# Side-chain recognition between a minibinder and a Bacillales ABC transporter

The target is an ABC transporter from Bacillales, possibly a single domain of it, and the binder has 77 residues.

Target sequence: MITIEHLNKTYRKGVKALTDISLQLDTGMTGLLGPNGAGKTTLMRILSTLLAPTSGKITVNGIPLERPEEVRRLIGYLPQHFHIYPQLTGRDYLDYVAVMKGITDRMARQREIARLLETVNLQDKADMKVRTYSGGMKQRIGIAQALLGSPDVLVVDEPTSGLDPQERVRFRNVLTRFSINRTVLLSTHIVADIESNCRHIA

Starting design: MKIEIDEDDAEELVKELARELKKKHDLEISPEAFFYGYGVDLDDFGLVLVEIRGFYLPVPKKARKLVEKILEKWKNR

Folding the sequences together gives this model.
């Protein structure tokens, strides 16, 4: 559960990316719909502890963002744009990310990685170099890295941009299953962008 | 390797790192991933860690000297 109270973010030169945002995110999947440049990415970066807010209070499962190392243990983050060094295999990538997330036992790490590869249906391609991966395969490995360590909260920024329809369905099924007992925040501008009740975040 | 730097300067540093790594080593970086570095050595993966404001950026070893030069420049500002 994420609690946000009076969140503001002003960048240098006075650009106000977020103004007085208050909301609560419970277990399940919450979609953040809005145009690009409406502050969605800024909000997600703050929730992922990559940016500090200008003011306001945020807690993740009761832990304040002022304790970022504890919050990061609870959060998996998939940014809109990310790169994987092409000489690595998908398994190598997940392995070094797991080491960086503090999963130091090799056997525990290998089990978790095998499970996640099956979850994203990439187990048969895991030992191929990432330079051979399609965009959909790279997105699936990105989801797997965000799920490493079984986080309580998953923050996903524009995850279906550039995926074909079959991959979009597969991706949404993974997120829906993950959200049963966890919080998933999903940013998108696809499909319902023009709905009359679109939320505007500035 | 590590540098202590404020948020605004860190953003500019990351932009310079991305630019120079692409230009001189044809490497693209992903600074948005947040990780915990517990004194972890990524040598087995051919990577070195660059710590910027408590965030960790893994970079291939071949770019180590370029990264060290850029960080040294920023430390002396």
């Amino acid at each position: 559960m994420i609690t946000i109270e009076h969140l503001n973010k002003t960048y240098r030169k006075g650009v106000k990316a977020l103004t007085d945002i208050s909301l609560q995110l419970d277990t399940g999947m919450t979609g953040l719909l809005g145009p690009n440049g409406a502050g969605k990415t800024t909000l997600m970066r703050i929730l992922s502890t990559l940016l500090a807010p200008t003011s306001g209070k945020i807690t993740v499962n009761g832990i304040p963002l002022e304790r970022p190392e504890e919050v990061r243990r609870l959060i998996g983050y998939l940014p809109q744009h990310f790169h994987i060094y092409p000489q690595l295999t998908g398994r190598d990538y997940l392995d070094y990310v797991a080491v960086m997330k503090g999963i130091t036992d090799r056997m525990a790490r290998q089990r978790e990685i095998a499970r996640l590869l099956e979850t994203v249906n990439l187990q048969d391609k895991a030992d191929m170099k990432v330079r051979t991966y399609s965009g959909g395969m790279k997105q699936r490995i990105g989801i797997a890295q965000a799920l490493l360590g079984s986080p309580d909260v998953l923050v996903v920024d524009e995850p279906t941009s550039g995926l074909d329809p079959q991959e979009r369905v597969r991706f949404r099924n993974v997120l829906t299953r993950f959200s049963i007992n966890r919080t998933v925040l999903l940013s998108t501008h696809i499909v319902a962008d023009i709905e009359s009740n679109c939320r505007h975040i500035a | 390797m590590k540098i202590e730097i404020d948020e605004d300067d860190a953003e500019e540093l990351v932009k310079e790192l991305a630019r120079e790594l692409k230009k001189k080593h044809d490497l693209e970086i992903s600074p948005e991933a947040f990780f915990y570095g517990y004194g972890v050595d990524l040598d087995d993966f051919g990577l070195v860690l660059v710590e910027i404001r408590g965030f960790y950026l893994p970079v291939p070893k071949k770019a180590r000297k370029l990264v060290e030069k850029i960080l040294e420049k920023w430390k002396n500002r």

All structures and binding effects here are model predictions, and experiments might show otherwise.

The binder's first helix places E7 against target K9 and D8 against target R12. Its loop residues F35, V40, L42 and F45 cover a largely hydrophobic helical patch around target Y96 and M100, while strand residues L47 and P60 rest on target Y85. Each candidate alters the best binder so far, called the template, and is compared with it.

## D8E and E11V

D8E lengthens the acid lying against target R12, and E11V replaces a residue with no steady contact. The candidate comes out far behind in the prediction, with no reliable placement on the target. The contacts offer no explanation.

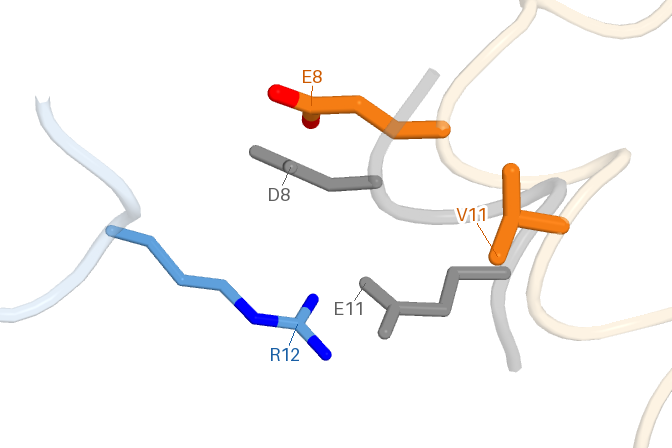
D8E and E11V overlaid on the template's pose near target R12, with old side chains gray, new ones orange and target residues blue. The close-ups each come from a single predicted structure, whose polar contacts are dashed; the discussion ignores those that don't recur across predictions.

## E7K, L27I and L42M

Binder E7 forms a salt bridge with target K9, L42 touches target Y96, V99 and M100, and L27 has no steady partner. Together, E7K, L27I and L42M are predicted to weaken binding greatly. No dependable pose emerges, perhaps partly because lysine replaces attraction to K9 with repulsion.

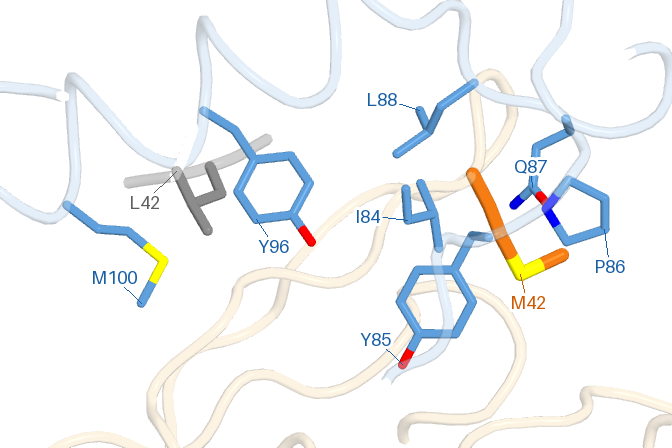
L42M overlaid on the template's pose near target Y85, Y96 and M100.

## E7A, R53I and V59A

E7A removes the acid that pairs with target K9, while R53I and V59A replace residues grazing target L50 and Y85, respectively. A much weaker binder is expected, and its position is uncertain. The missing salt bridge may contribute.

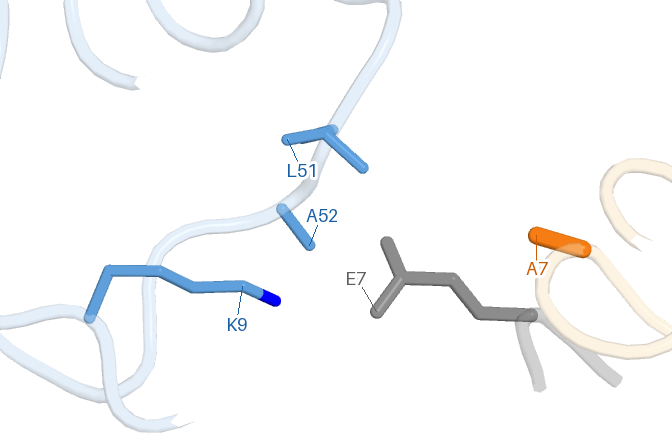
E7A overlaid on the template's pose beside target K9, L51 and A52.

## E32R, Y36Q and F55H

E32R reverses a charge paired with target R45. Y36Q and F55H replace two rings lying against target R72. The set is expected to reduce affinity and yields no settled pose. More polar side chains may cover this surface less well.

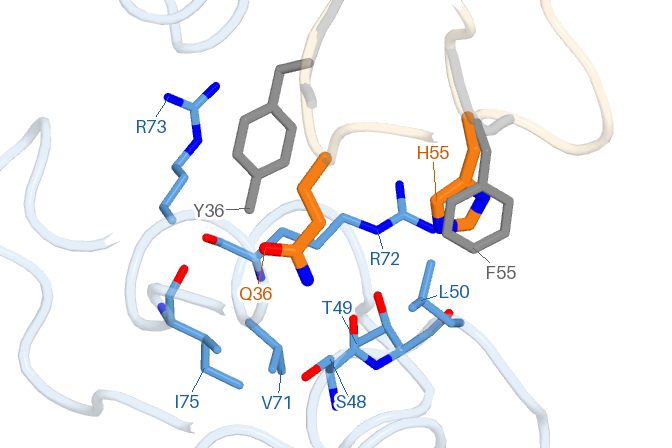
Y36Q and F55H overlaid on the template's pose near target T49, L50 and R72.

## D8Y, E28N and P60M

Binder D8, E28 and P60 touch target R12, H83 and Y85, respectively. Their substitution is predicted to impair binding severely, leaving no trustworthy pose. Losing two acids and a rigid proline at once obscures the cause.

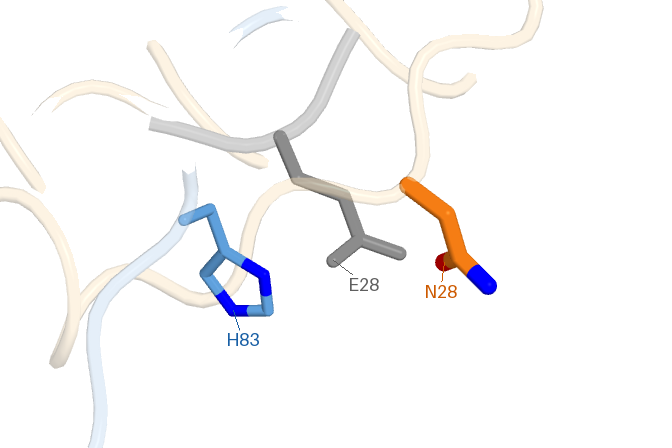
E28N overlaid on the template's pose beside target H83.

## E32L, A33Q and F45Y

In the binder's loops, E32 pairs with target R45, A33 lacks a steady contact, and F45 lies on target D95 and Y96. With E32L, A33Q and F45Y, the candidate comes out ahead in the prediction and becomes the template.

L32 gives up the salt bridge and nestles against target P79, F82 and Q145. Q33 hydrogen-bonds to the backbone of target H83, and Y45 adds a hydrogen bond to D95 while keeping the ring's contacts. The new packing and hydrogen bonds plausibly outweigh the lost charge pair.

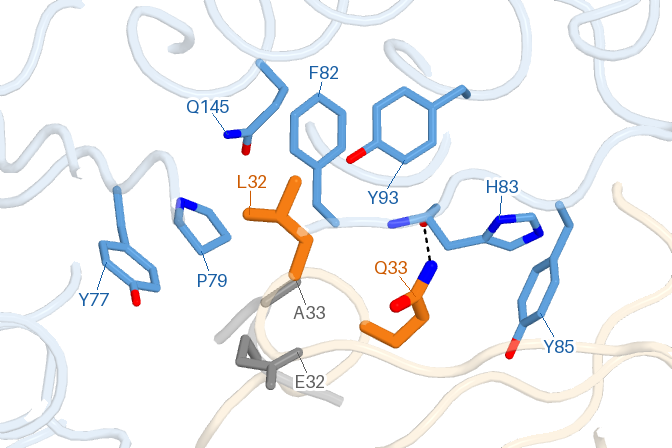
E32L and A33Q among target P79, F82, H83, Y85 and Q145.

## E7S, F35I and Y38R

Binder E7 pairs with target K9, F35 covers target Y96, V97 and M100, and Y38 hydrogen-bonds to target R73. Introducing E7S, F35I and Y38R is expected to reduce affinity sharply. The binder has no clear placement, possibly reflecting another loss of the K9 salt bridge.

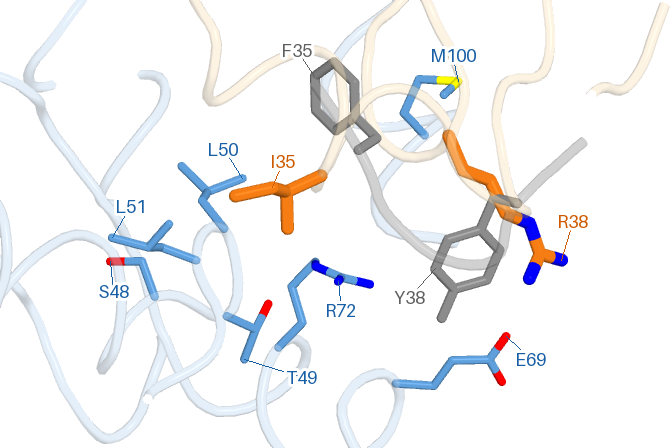
F35I and Y38R overlaid on the template's pose near target L50, E69 and R72.

## S30A, L32I and Q33K

S30A and Q33K replace two hydrogen-bond partners of the target's H83 backbone, and L32I reshapes the side chain against target P79 and F82. The prediction puts this candidate far behind. Both hydrogen bonds vanish, I32 moves to target Y93, and K33 reaches the backbone of target T49, near positively charged R72. Lost anchoring and repulsion may both matter.

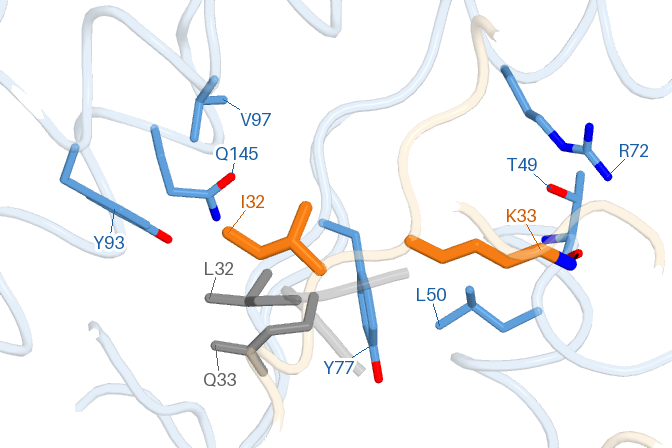
L32I and Q33K with target T49, L50, R72 and Y93.

## E11F and F55L

Binder E11 only brushes target R12, while strand residue F55 rests on target T49 and L50. E11F with F55L is predicted to weaken binding. F11 merely skims target R45, L50 and L51, and L55 touches R72 instead of its former partners. The smaller leucine probably covers this surface less well.

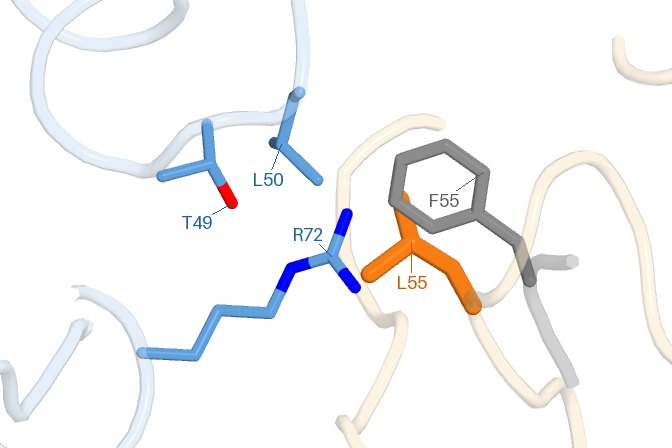
F55L beside target T49, L50 and R72.

## F35V, Y38W and L42V

All three original residues touch target M100, with F35 and L42 also reaching Y96, and Y38 bonding to R73. The candidate is expected to be a far weaker binder. W38 spreads over target R73, M100, K101 and G102, but neither valine reaches Y96, suggesting that the hydrophobic patch is left underfilled.

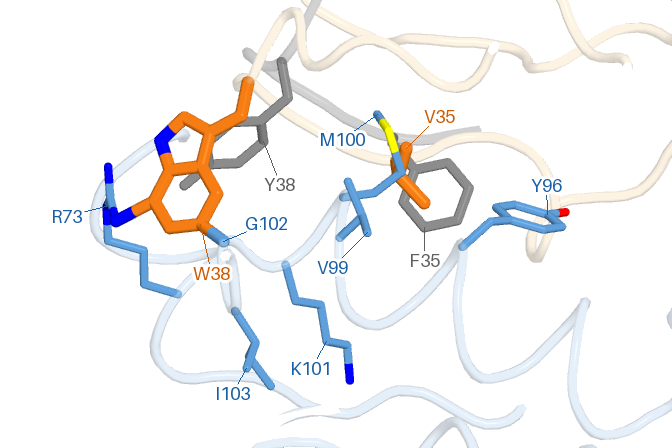
Y38W and F35V near target R73, Y96, M100 and K101.

## E28L and L47V

E28L changes the loop residue against target H83, and E28's partner in this candidate, L47V, shortens a strand residue spanning target Y85 and Y96. They are predicted to impair binding greatly, and the pose is unresolved. Valine may be too short to bridge the tyrosines.

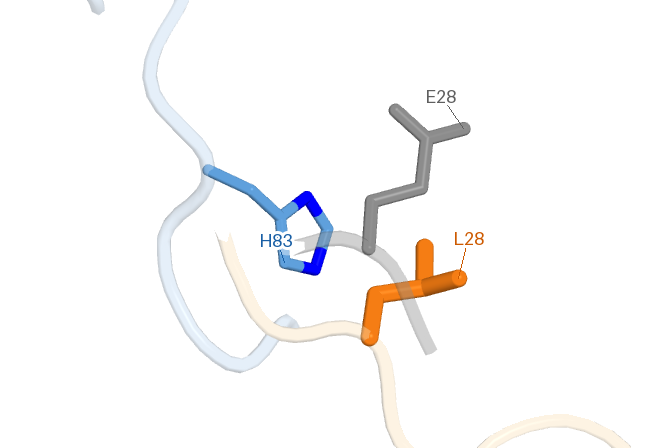
E28L beside target H83.

## E28R, Y45W and P60Q

Binder E28 touches target H83, Y45 hydrogen-bonds to target D95, and P60 lies on target Y85. With all three replaced, the candidate falls far behind in the prediction and lacks a credible pose. Tryptophan has no hydroxyl to offer D95, one of several possible costs.

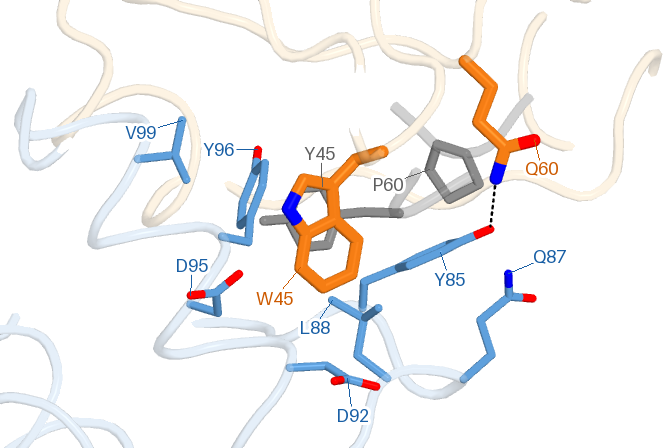
Y45W and P60Q near target Y85, D95 and Y96.

## E28D, L32A and L42M

E28D alters the contact with target H83, L32A that with P79, F82 and Q145, and L42M that with Y96 and M100. A large reduction in affinity is expected. D28 and M42 keep their partners, but A32 touches only target Y77 and P79, and binder P31 and Q33 also lose packing. The loop may be seated less snugly.

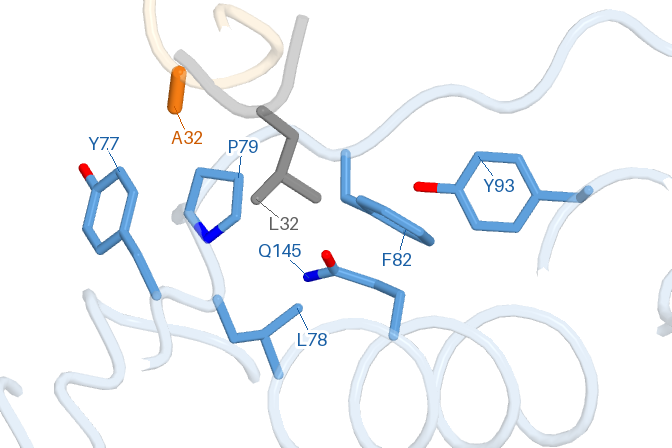
L32A among target Y77, P79, F82 and Q145.

## F35A, L49F and P60A

F35A trims the ring on target Y96, V97 and M100, L49F enlarges a residue grazing M100, and P60A alters the contact with target Y85. Binding is predicted to weaken greatly, with no convincing placement. Two alanines may supply too little hydrophobic surface.

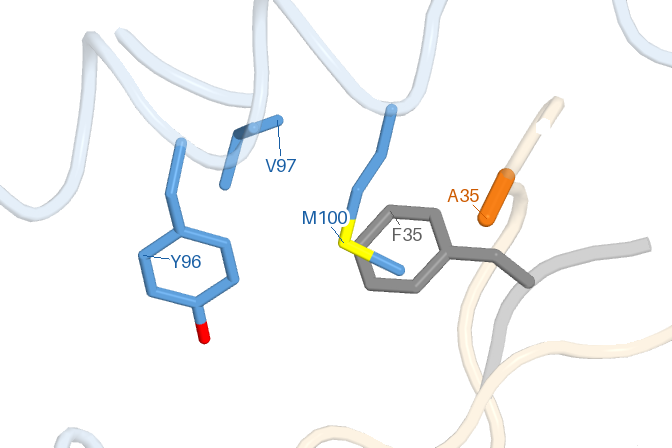
F35A facing target Y96, V97 and M100.

## F35M, Y36P and L47A

Binder F35 and L47 share target Y96, while Y36 touches target P68 and bonds through its backbone to R72. The substitutions are expected to give a much weaker binder, whose pose remains undefined. Proline could distort the loop, and alanine probably leaves a gap at position 47.

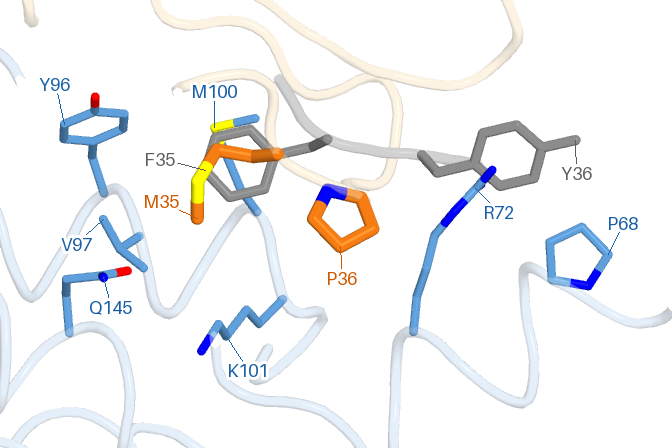
F35M and Y36P near target P68, R72, Y96 and M100.

## L32R, F35I and Y38R

Binder L32 lies on target P79, F82 and Q145, F35 on the M100 patch, and Y38 against target R73 and M100. L32R, F35I and Y38R are predicted to strengthen binding, and the candidate becomes the template.

The loop rearranges. I35 settles against target L50, R72 and I75, R38 forms a salt bridge with target E69, and binder Q33 hydrogen-bonds to target Y93. Binder E11 pairs with target R45, although R32 sits near that same positive charge. F35I and Y38R fared poorly alongside E7S, so their value appears to depend on retaining E7, adding R32, or both.

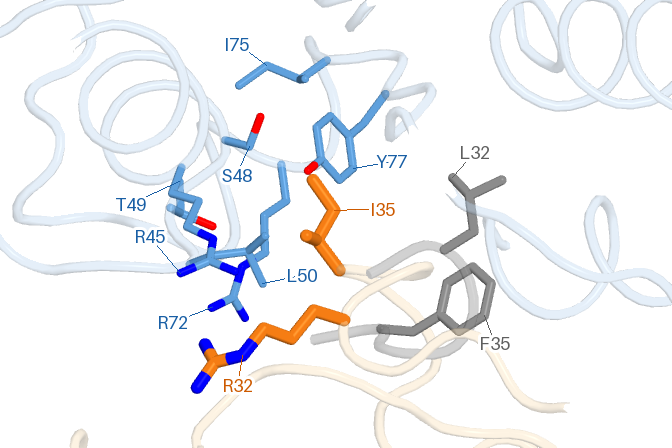
F35I and L32R near target R45, L50, R72 and I75.

## D8E and Y36W

In this template, binder D8 forms a salt bridge with target R12, and Y36 touches target M100 and K101. D8E with Y36W is expected to enhance affinity, and both are retained.

E8 keeps the salt bridge and adds a hydrogen bond to the R12 backbone. W36 lies against target R72, G76, Y77 and K101 and hydrogen-bonds to the backbones of R72 and I75. These gains probably offset the loss of binder E11's salt bridge to R45, though neither substitution is isolated, and D8E fared poorly with E11V.

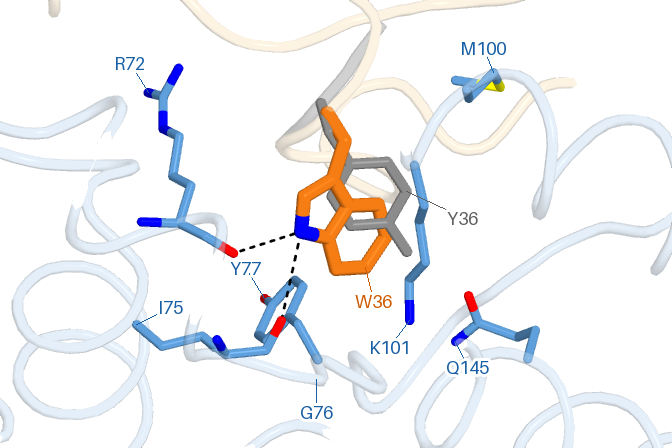
Y36W among target R72, I75, G76, Y77 and K101.

## The design and what the predictions favor

The last candidate is the best overall, carrying D8E, E32R, A33Q, F35I, Y36W, Y38R and F45Y. Its interface is confidently modelled, and it comes out far ahead of the starting design in the prediction.

Final design: MKIEIDEEDAEELVKELARELKKKHDLEISPRQFIWGRGVDLDDYGLVLVEIRGFYLPVPKKARKLVEKILEKWKNR

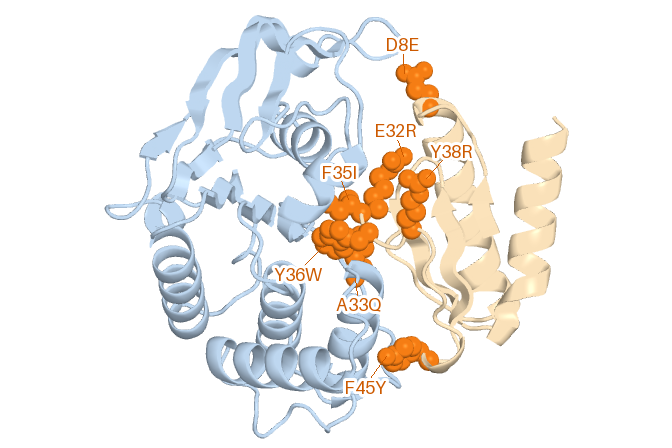
The final complex, with the target pale blue, the binder pale orange and side chains that differ from the start as orange spheres.

The predictions favor a hydrophobic center: binder F34, V40, L42, Y45 and L47 cover the target's surface from Y85 to M100, while I35 and the large W36 ring occupy the region around target R72 and Y77. Hydrogen-bonding side chains suit positions 30, 33 and 45, facing the target's H81–H83 loop, Y93 and D95. At the edges, acids at binder positions 6 to 8 complement target K9 and R12, and arginine at 38 complements target E69.

Substitutions to avoid include removing the E7 acid, shortening L42 or L47, and replacing E28, F55 or P60, although all were tested alongside other changes. Positions 32, 35 and 38 are best chosen together, since their predicted contacts shift with the arrangement of the loop.